A methionine, flanked by a tryptophan and two glycines, sat at the center of the site on the bacterial sulfur reduction protein DsrE. A 69-residue minibinder covered this patch with its first two helices. All structures here were modeled, and each verdict on binding was a prediction from those models, not a measurement.

Target sequence: MNKFLYVLSKGFEKSGGATRAMQFAALTAEAGHDTEAFLIDDAIHWAQWGMAEGIRASTGEHMKELLDKLVELKAPIHVCKACADKRLVGPDDLVNGTVLSGAPVLVKMMTDPEYKVFTF

Starting binder: MTPEQRKDLRIYLRFLRHVLQLARGFAAKGNTEIVQDLKNNVIVYGAKIEAKGIRDPKARRLTEMIFNQ

Structure prediction before any mutation:
Amino acid sequence: MNKFLYVLSKGFEKSGGATRAMQFAALTAEAGHDTEAFLIDDAIHWAQWGMAEGIRASTGEHMKELLDKLVELKAPIHVCKACADKRLVGPDDLVNGTVLSGAPVLVKMMTDPEYKVFTF
Amino acid sequence: MTPEQRKDLRIYLRFLRHVLQLARGFAAKGNTEIVQDLKNNVIVYGAKIEAKGIRDPKARRLTEMIFNQ
């Protein structure tokens, strides 16, 4: 059985693509697959309180609603700890249901043959 | 202000500072759609903060600076 890992690296400069990638993660989880998201670089801001609230794709998708869907489905949302530290985003700044994770967690998933890994 | 309100305000102020930094950068590049998205974030989150009875001069000043971008 395959596990799905979505690695998102884009922030507001590519908000449409980031929203689409999050949508793919949510659809994957909704279909019953083991699904995880890992936010790195500028994408960590999507997990910051307030940052996903005002973003809505032209097709109606809302980044905050997609994040909430993943949390509801118990699909882990990892936030790169080093990326957050560099941007002065602490644990209290992150929405509920997310977790700060180091590079070893990401690499363990990327090297696990049961994972299909997609980067956005 | 209660300890919980003080924590909420700290988190909100950090959000506003990050939004201001981002808005300035994108405004300098002419990315007005992205600047508007950032302003929408402030409108939505600001309403939640206000509903908690939290008002702060620093937050007002940062908000004004963001909306002037």

The first design changed phenylalanine 15 to histidine and lysine 48 to arginine, and was predicted to be strongly deleterious. Phe15 on helix 1 had rested against target Gly50 and Met51, while Lys48 on helix 2 formed a salt bridge with target Glu53. No reliable pose emerged. A polar ring may have suited the methionine poorly, but neither replacement was isolated.

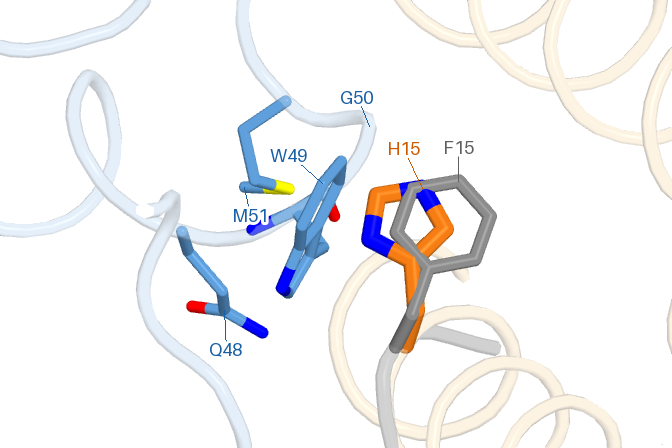
Phenylalanine 15 to histidine near target Gly50 and Met51, with the old side chain gray, the new one orange and target residues blue. Throughout, dashed lines are the polar contacts of just the one model drawn; a bond that most other predictions lack is treated as absent in the text.

With asparagine 41 to tyrosine and lysine 48 to asparagine, predicted affinity decreased sharply. Asn41 on helix 2 had hydrogen-bonded to the target backbone at Met51 and Gly54. The complex could not be modeled with confidence, so ring crowding and loss of the lysine's salt bridge both remained possible causes.

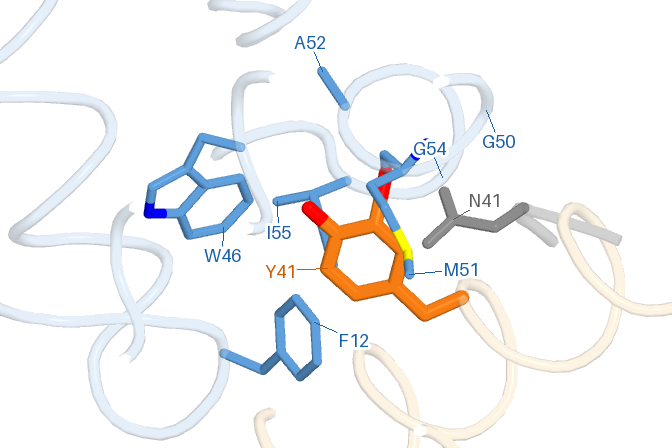
Asparagine 41 to tyrosine beside target Gly50, Met51 and Gly54.

Changing phenylalanine 15 to leucine alone was predicted to impair binding severely. Leucine touched target Trp49 and Met51 but lacked the Gly50 contact. Glycine leaves its backbone exposed, and a flat ring probably covered that surface better than a branched chain.

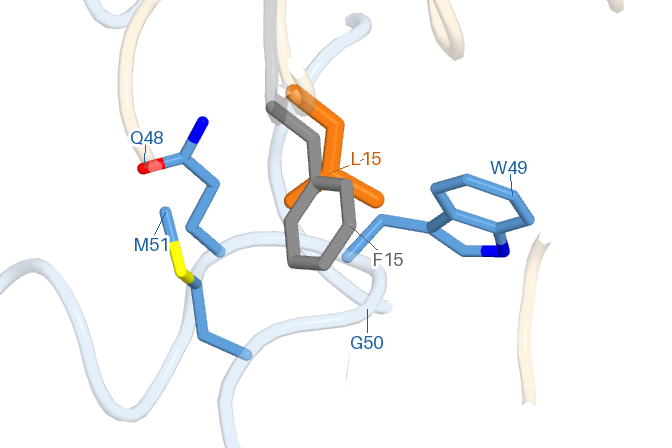
Phenylalanine 15 to leucine with target Trp49, Gly50 and Met51.

A design carrying isoleucine 34 to valine and asparagine 41 to serine came out far ahead in the prediction. On helix 2, Val34 retained the contact with target Phe12, although binder Leu22 lost its own. Ser41 kept the hydrogen bonds to the target backbone at Met51 and Gly54 and added one at Gly50. A short hydroxyl side chain plausibly fitted this stretch better, though the valine may have contributed. Both replacements entered the parent sequence.

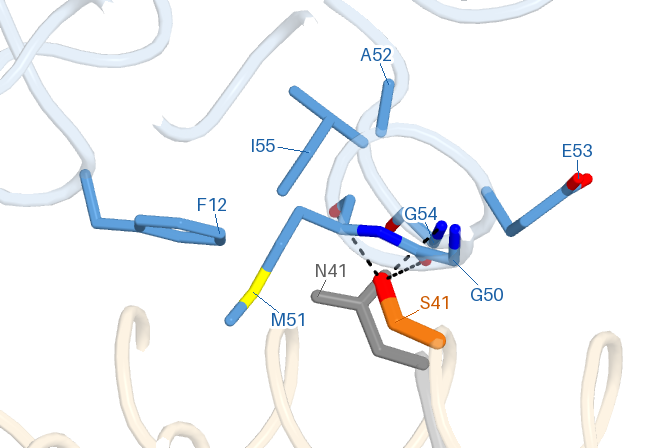
Asparagine 41 to serine among target Gly50, Met51 and Gly54.

Aspartate 37 to alanine plus serine 41 to lysine gave a design predicted to bind much more weakly. Ala37 gave up the contact with target Ile55. Lys41 reached target Phe12 and bonded to the backbone of Met51 and Glu53, but no longer to either glycine. Either loss could have mattered.

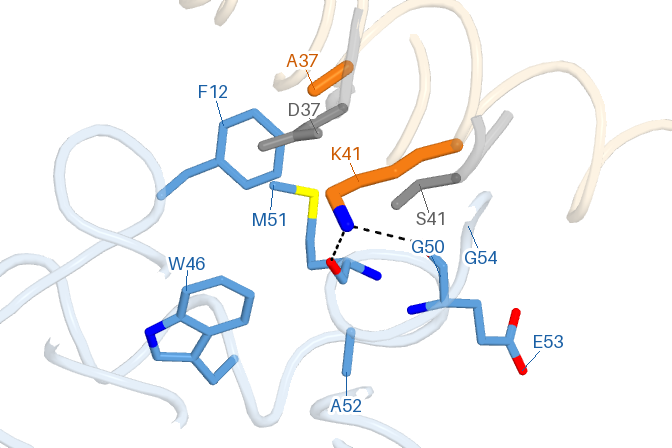
Serine 41 to lysine and aspartate 37 to alanine, with target Phe12, Met51 and Glu53.

Replacing two other residues, arginine 14 to tryptophan and leucine 38 to arginine, was predicted to be highly deleterious. Arg14 had paired with target Asp93, and Leu38 had lain against target Phe12. Without a trustworthy pose, I could only infer a cost from removing a salt bridge or putting charge into a hydrophobic contact.

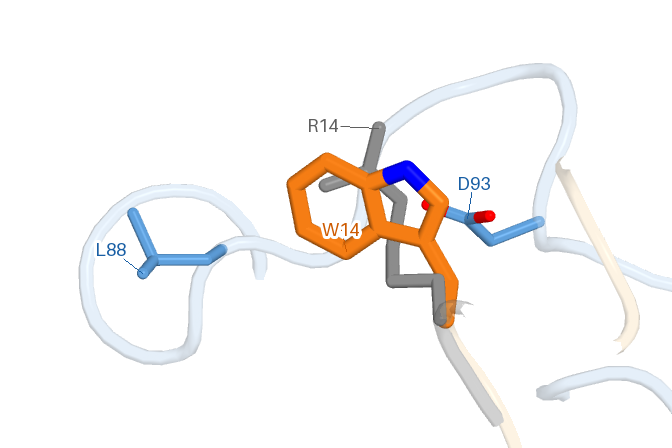
Arginine 14 to tryptophan, overlaid on the parent's pose near target Leu88 and Asp93.

The combination of isoleucine 11 to arginine and lysine 48 to methionine was predicted to be neutral. Arg11 on helix 1 still leaned on target Trp49 and exchanged packing against Asp92 for a hydrogen bond to its backbone. Met48 only grazed target Glu53, suggesting that this salt bridge was dispensable or its loss was offset. The parent sequence stayed as it was.

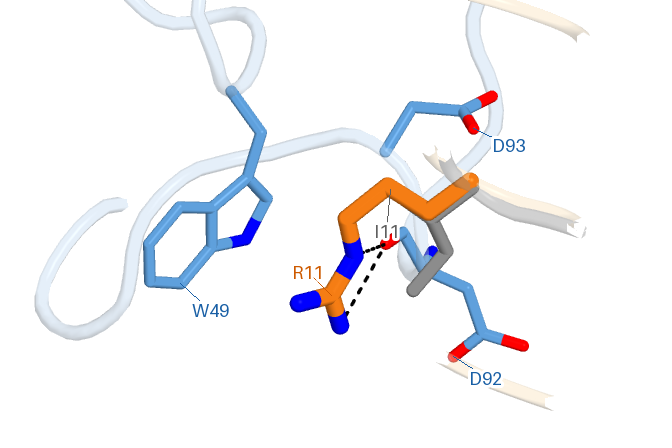
Isoleucine 11 to arginine beside target Trp49 and Asp92.

After arginine 14 to asparagine and valine 44 to histidine, predicted affinity hardly moved. Asn14 traded the salt bridge for hydrogen bonds to target Asp93 and the Leu88 backbone, perhaps an even exchange. His44 met target Glu53 as valine had. Neither was kept.

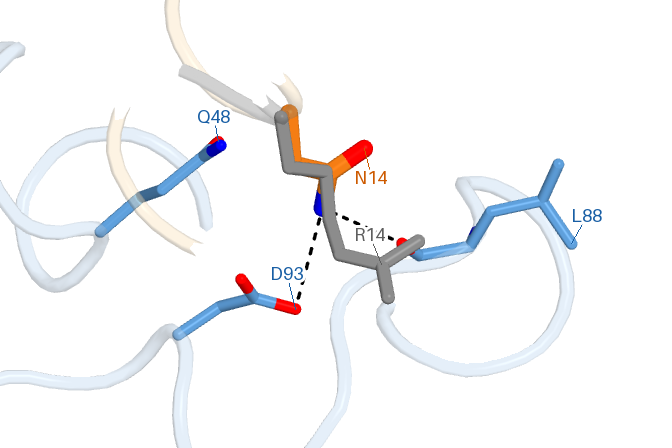
Arginine 14 to asparagine with target Gln48, Leu88 and Asp93.

Tyrosine 45 to leucine came out level in the prediction and was not adopted. From helix 2, leucine preserved the contacts with target Trp49 and Gly50 and added Glu53. Binder Tyr12 and Phe15 also reached Trp49, while Ser41 lost its bond to Gly50. An aromatic ring therefore seemed optional at position 45.

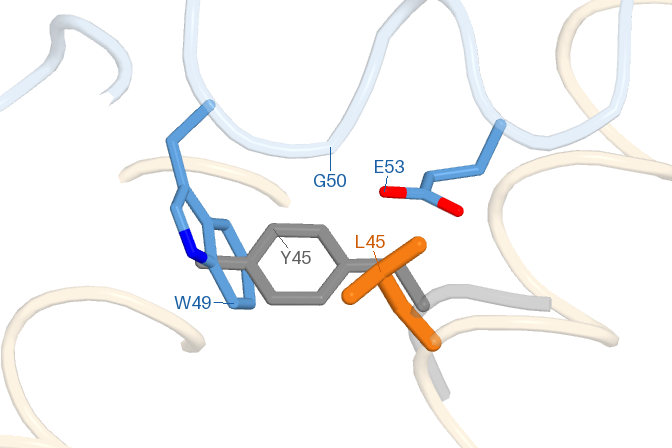
Tyrosine 45 to leucine near target Trp49, Gly50 and Glu53.

On its own, serine 41 to tyrosine greatly decreased predicted affinity. The binder adopted a different pose, with Tyr41 against target Ile55 and Ser58 and the serine's backbone hydrogen bonds gone. Together with the earlier tyrosine and lysine designs, this suggested little room at position 41.

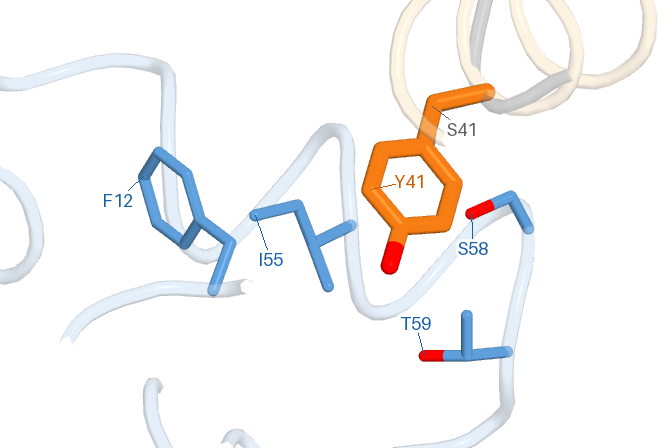
Serine 41 to tyrosine near target Ile55 and Ser58, with the old binder superimposed on the new pose.

Lysine 58 to glutamate was predicted to improve binding, and it joined the parent sequence. Neither side chain at this helix 3 position made a lasting contact with the target, so the contacts did not explain the gain. Reducing positive charge on a binder rich in lysine and arginine may have helped indirectly.

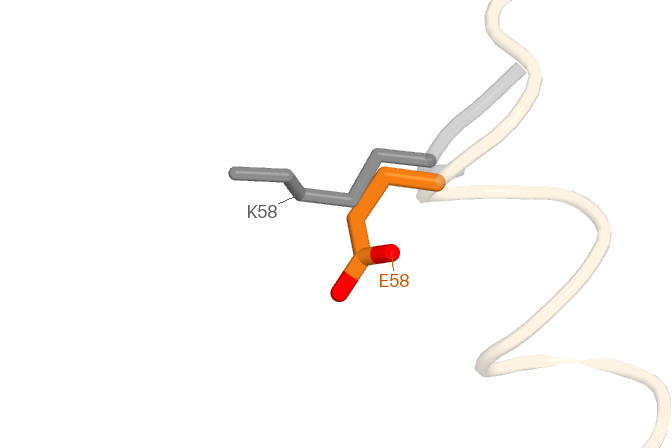
Lysine 58 to glutamate, with no target residue near enough to draw.

The design with arginine 14 to leucine and tyrosine 45 to tryptophan fell far behind in the prediction. Leu14 still touched target Asp93 but could not pair with its charge. Trp45 kept target Trp49 and Gly50, adding a Glu53 contact and a hydrogen bond to the Gly50 backbone. A nonpolar group beside the aspartate may have outweighed those gains, although the tryptophan's bulk could also have been responsible.

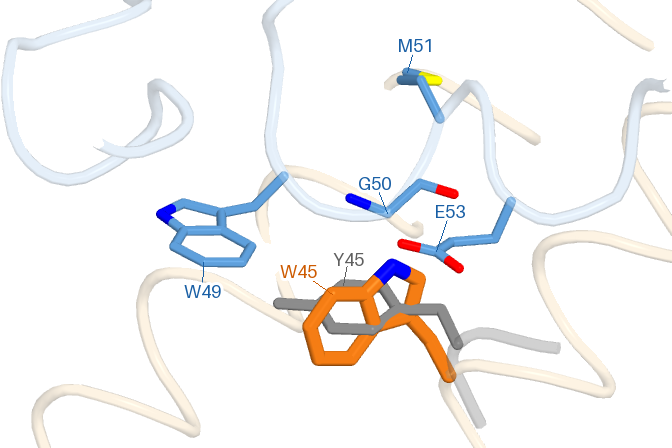
Tyrosine 45 to tryptophan beside target Trp49, Gly50 and Glu53.

Changing phenylalanine 26 to leucine left predicted binding essentially unchanged. In the parent sequence, this helix 1 ring touched target Glu13, whereas leucine touched both Phe12 and Glu13. Binder Lys29 gained a salt bridge to Glu13, but some helix 2 contacts disappeared, possibly canceling the benefit. Phe26 stayed.

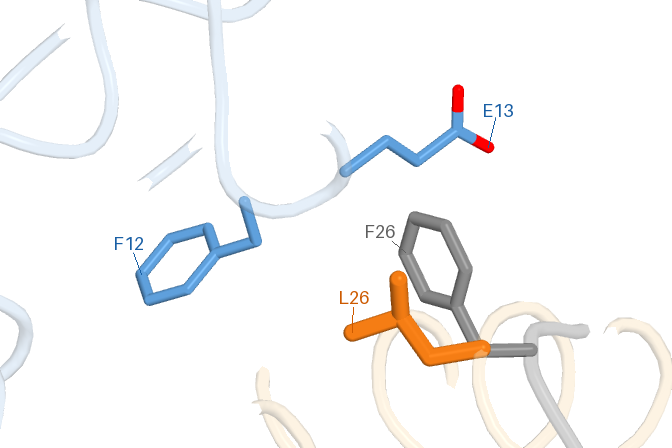
Phenylalanine 26 to leucine with target Phe12 and Glu13.

Valine 19 to tryptophan, paired with asparagine 40 to histidine, was predicted to weaken binding drastically. Val19 had adjoined target Met51, and Asn40 had adjoined target Gly54. Larger rings may have held the helices off this surface, but there was no dependable pose to check.

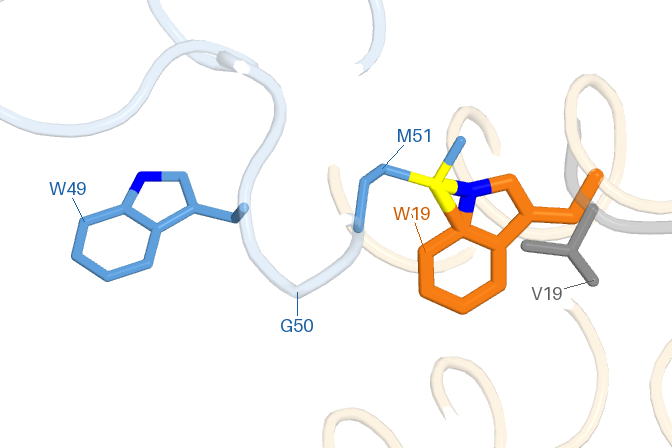
Valine 19 to tryptophan near target Trp49, Gly50 and Met51.

Isoleucine 11 to arginine returned alongside tyrosine 45 to phenylalanine, and the pair was predicted to be neutral. Arg11 maintained packing with target Trp49 and Asp92 and bonded to the backbone of Asp92 and Leu94. Phe45 covered target Trp49, Gly50 and Glu53, so the tyrosine hydroxyl again appeared unnecessary. Neither replacement was carried forward.

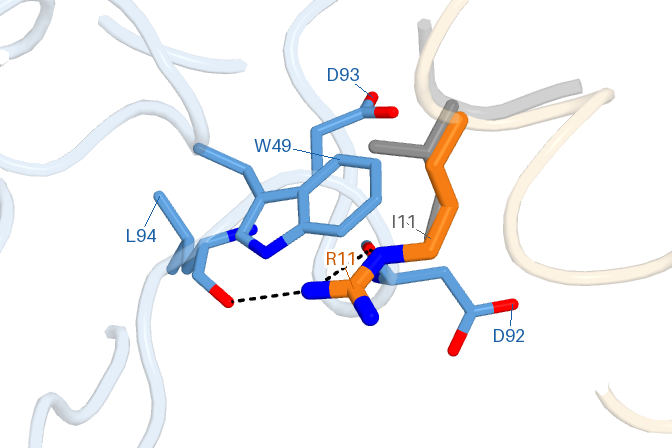
Isoleucine 11 to arginine among target Trp49, Asp92 and Leu94.

With isoleucine 11 to asparagine, the design was predicted to bind more weakly. Asn11 still met target Trp49, but both it and binder Lys7 stopped packing against Asp92. Isoleucine and the long stem of arginine probably offered the tryptophan a nonpolar surface that a short amide could not.

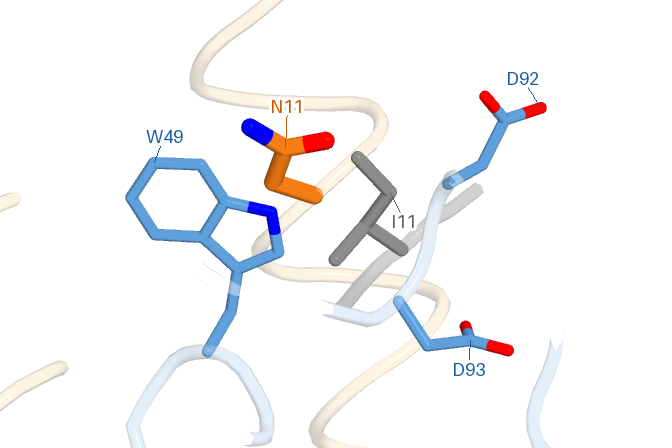
Isoleucine 11 to asparagine beside target Trp49 and Asp92.

Predicted affinity increased with valine 19 to alanine and valine 34 to alanine, and both passed into the parent sequence. Ala19 scarcely reached target Met51, while Ala34 remained against target Phe12. Binder Leu22 gained contacts with target His45 and Met51, and binder Tyr45 with Glu53. Smaller side chains may have let their neighbors settle closer, though neither replacement was tested alone.

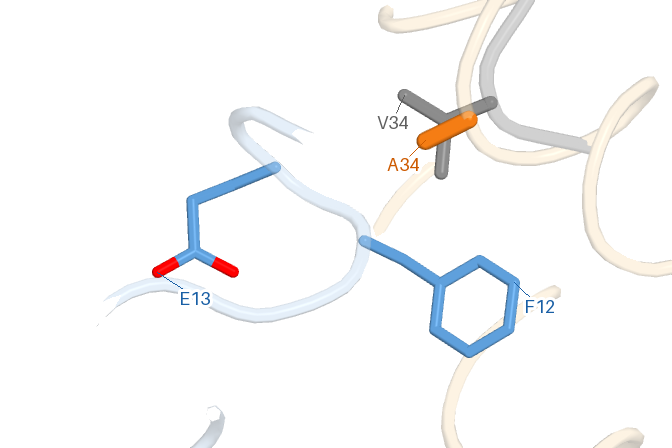
Valine 34 to alanine near target Phe12 and Glu13.

Valine 44 to tryptophan made no appreciable difference in the prediction and was left out. The indole lay against target Glu53 just as valine and histidine had, suggesting a position with spare room but little to gain from filling it.

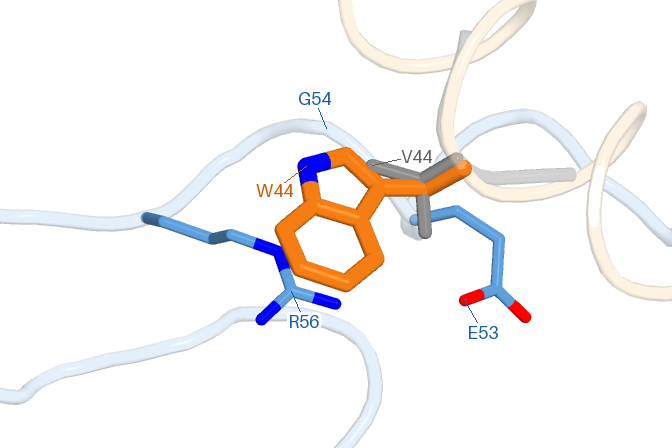
Valine 44 to tryptophan with target Glu53, Gly54 and Arg56.

The best design combined valine 19 to alanine, isoleucine 34 to alanine, asparagine 41 to serine and lysine 58 to glutamate. It had a confidently modeled interface and was predicted to bind much more tightly than the starting binder.

Its sequence: MTPEQRKDLRIYLRFLRHALQLARGFAAKGNTEAVQDLKNSVIVYGAKIEAKGIRDPEARRLTEMIFNQ

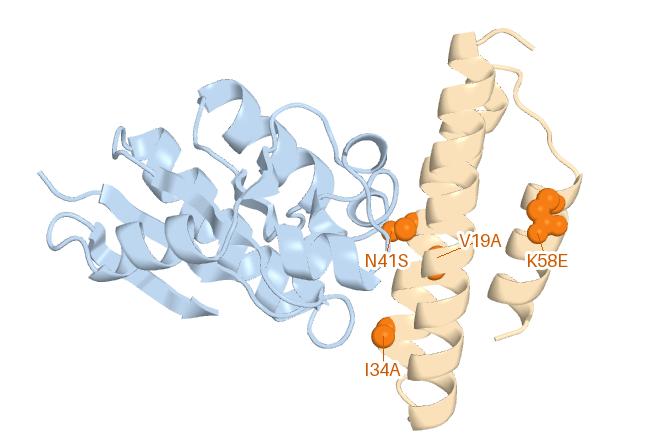
The whole final complex, with the target pale blue, the binder pale orange and side chains that differ from the start as orange spheres.

Overall, the predictions favored a close fit around the target stretch from Trp49 to Gly54. On the binder, that meant phenylalanine at 15 over Gly50 and Met51, a small hydrogen-bonding serine at 41, and nonpolar surface at 11 and 45 against Trp49. They also favored alanines at 19 and 34, taken together, and glutamate at 58 away from the interface. Around this core, binder Phe26, Ala34, Asp37 and Leu38 surrounded target Phe12, and binder His18, never varied, bonded to target Gln48 and the Arg87 backbone. Target Asp93 seemed to prefer a polar partner at binder position 14, while positions 26 and 44 tolerated the replacements tried.

The clearest things to avoid, by prediction, were a bulky residue at 41, leucine at 15 and asparagine at 11. Large rings at 19 and 40, tryptophan at 45, a hydrophobic residue at 14 and arginine at 38 were also suspect, although each appeared only alongside another replacement.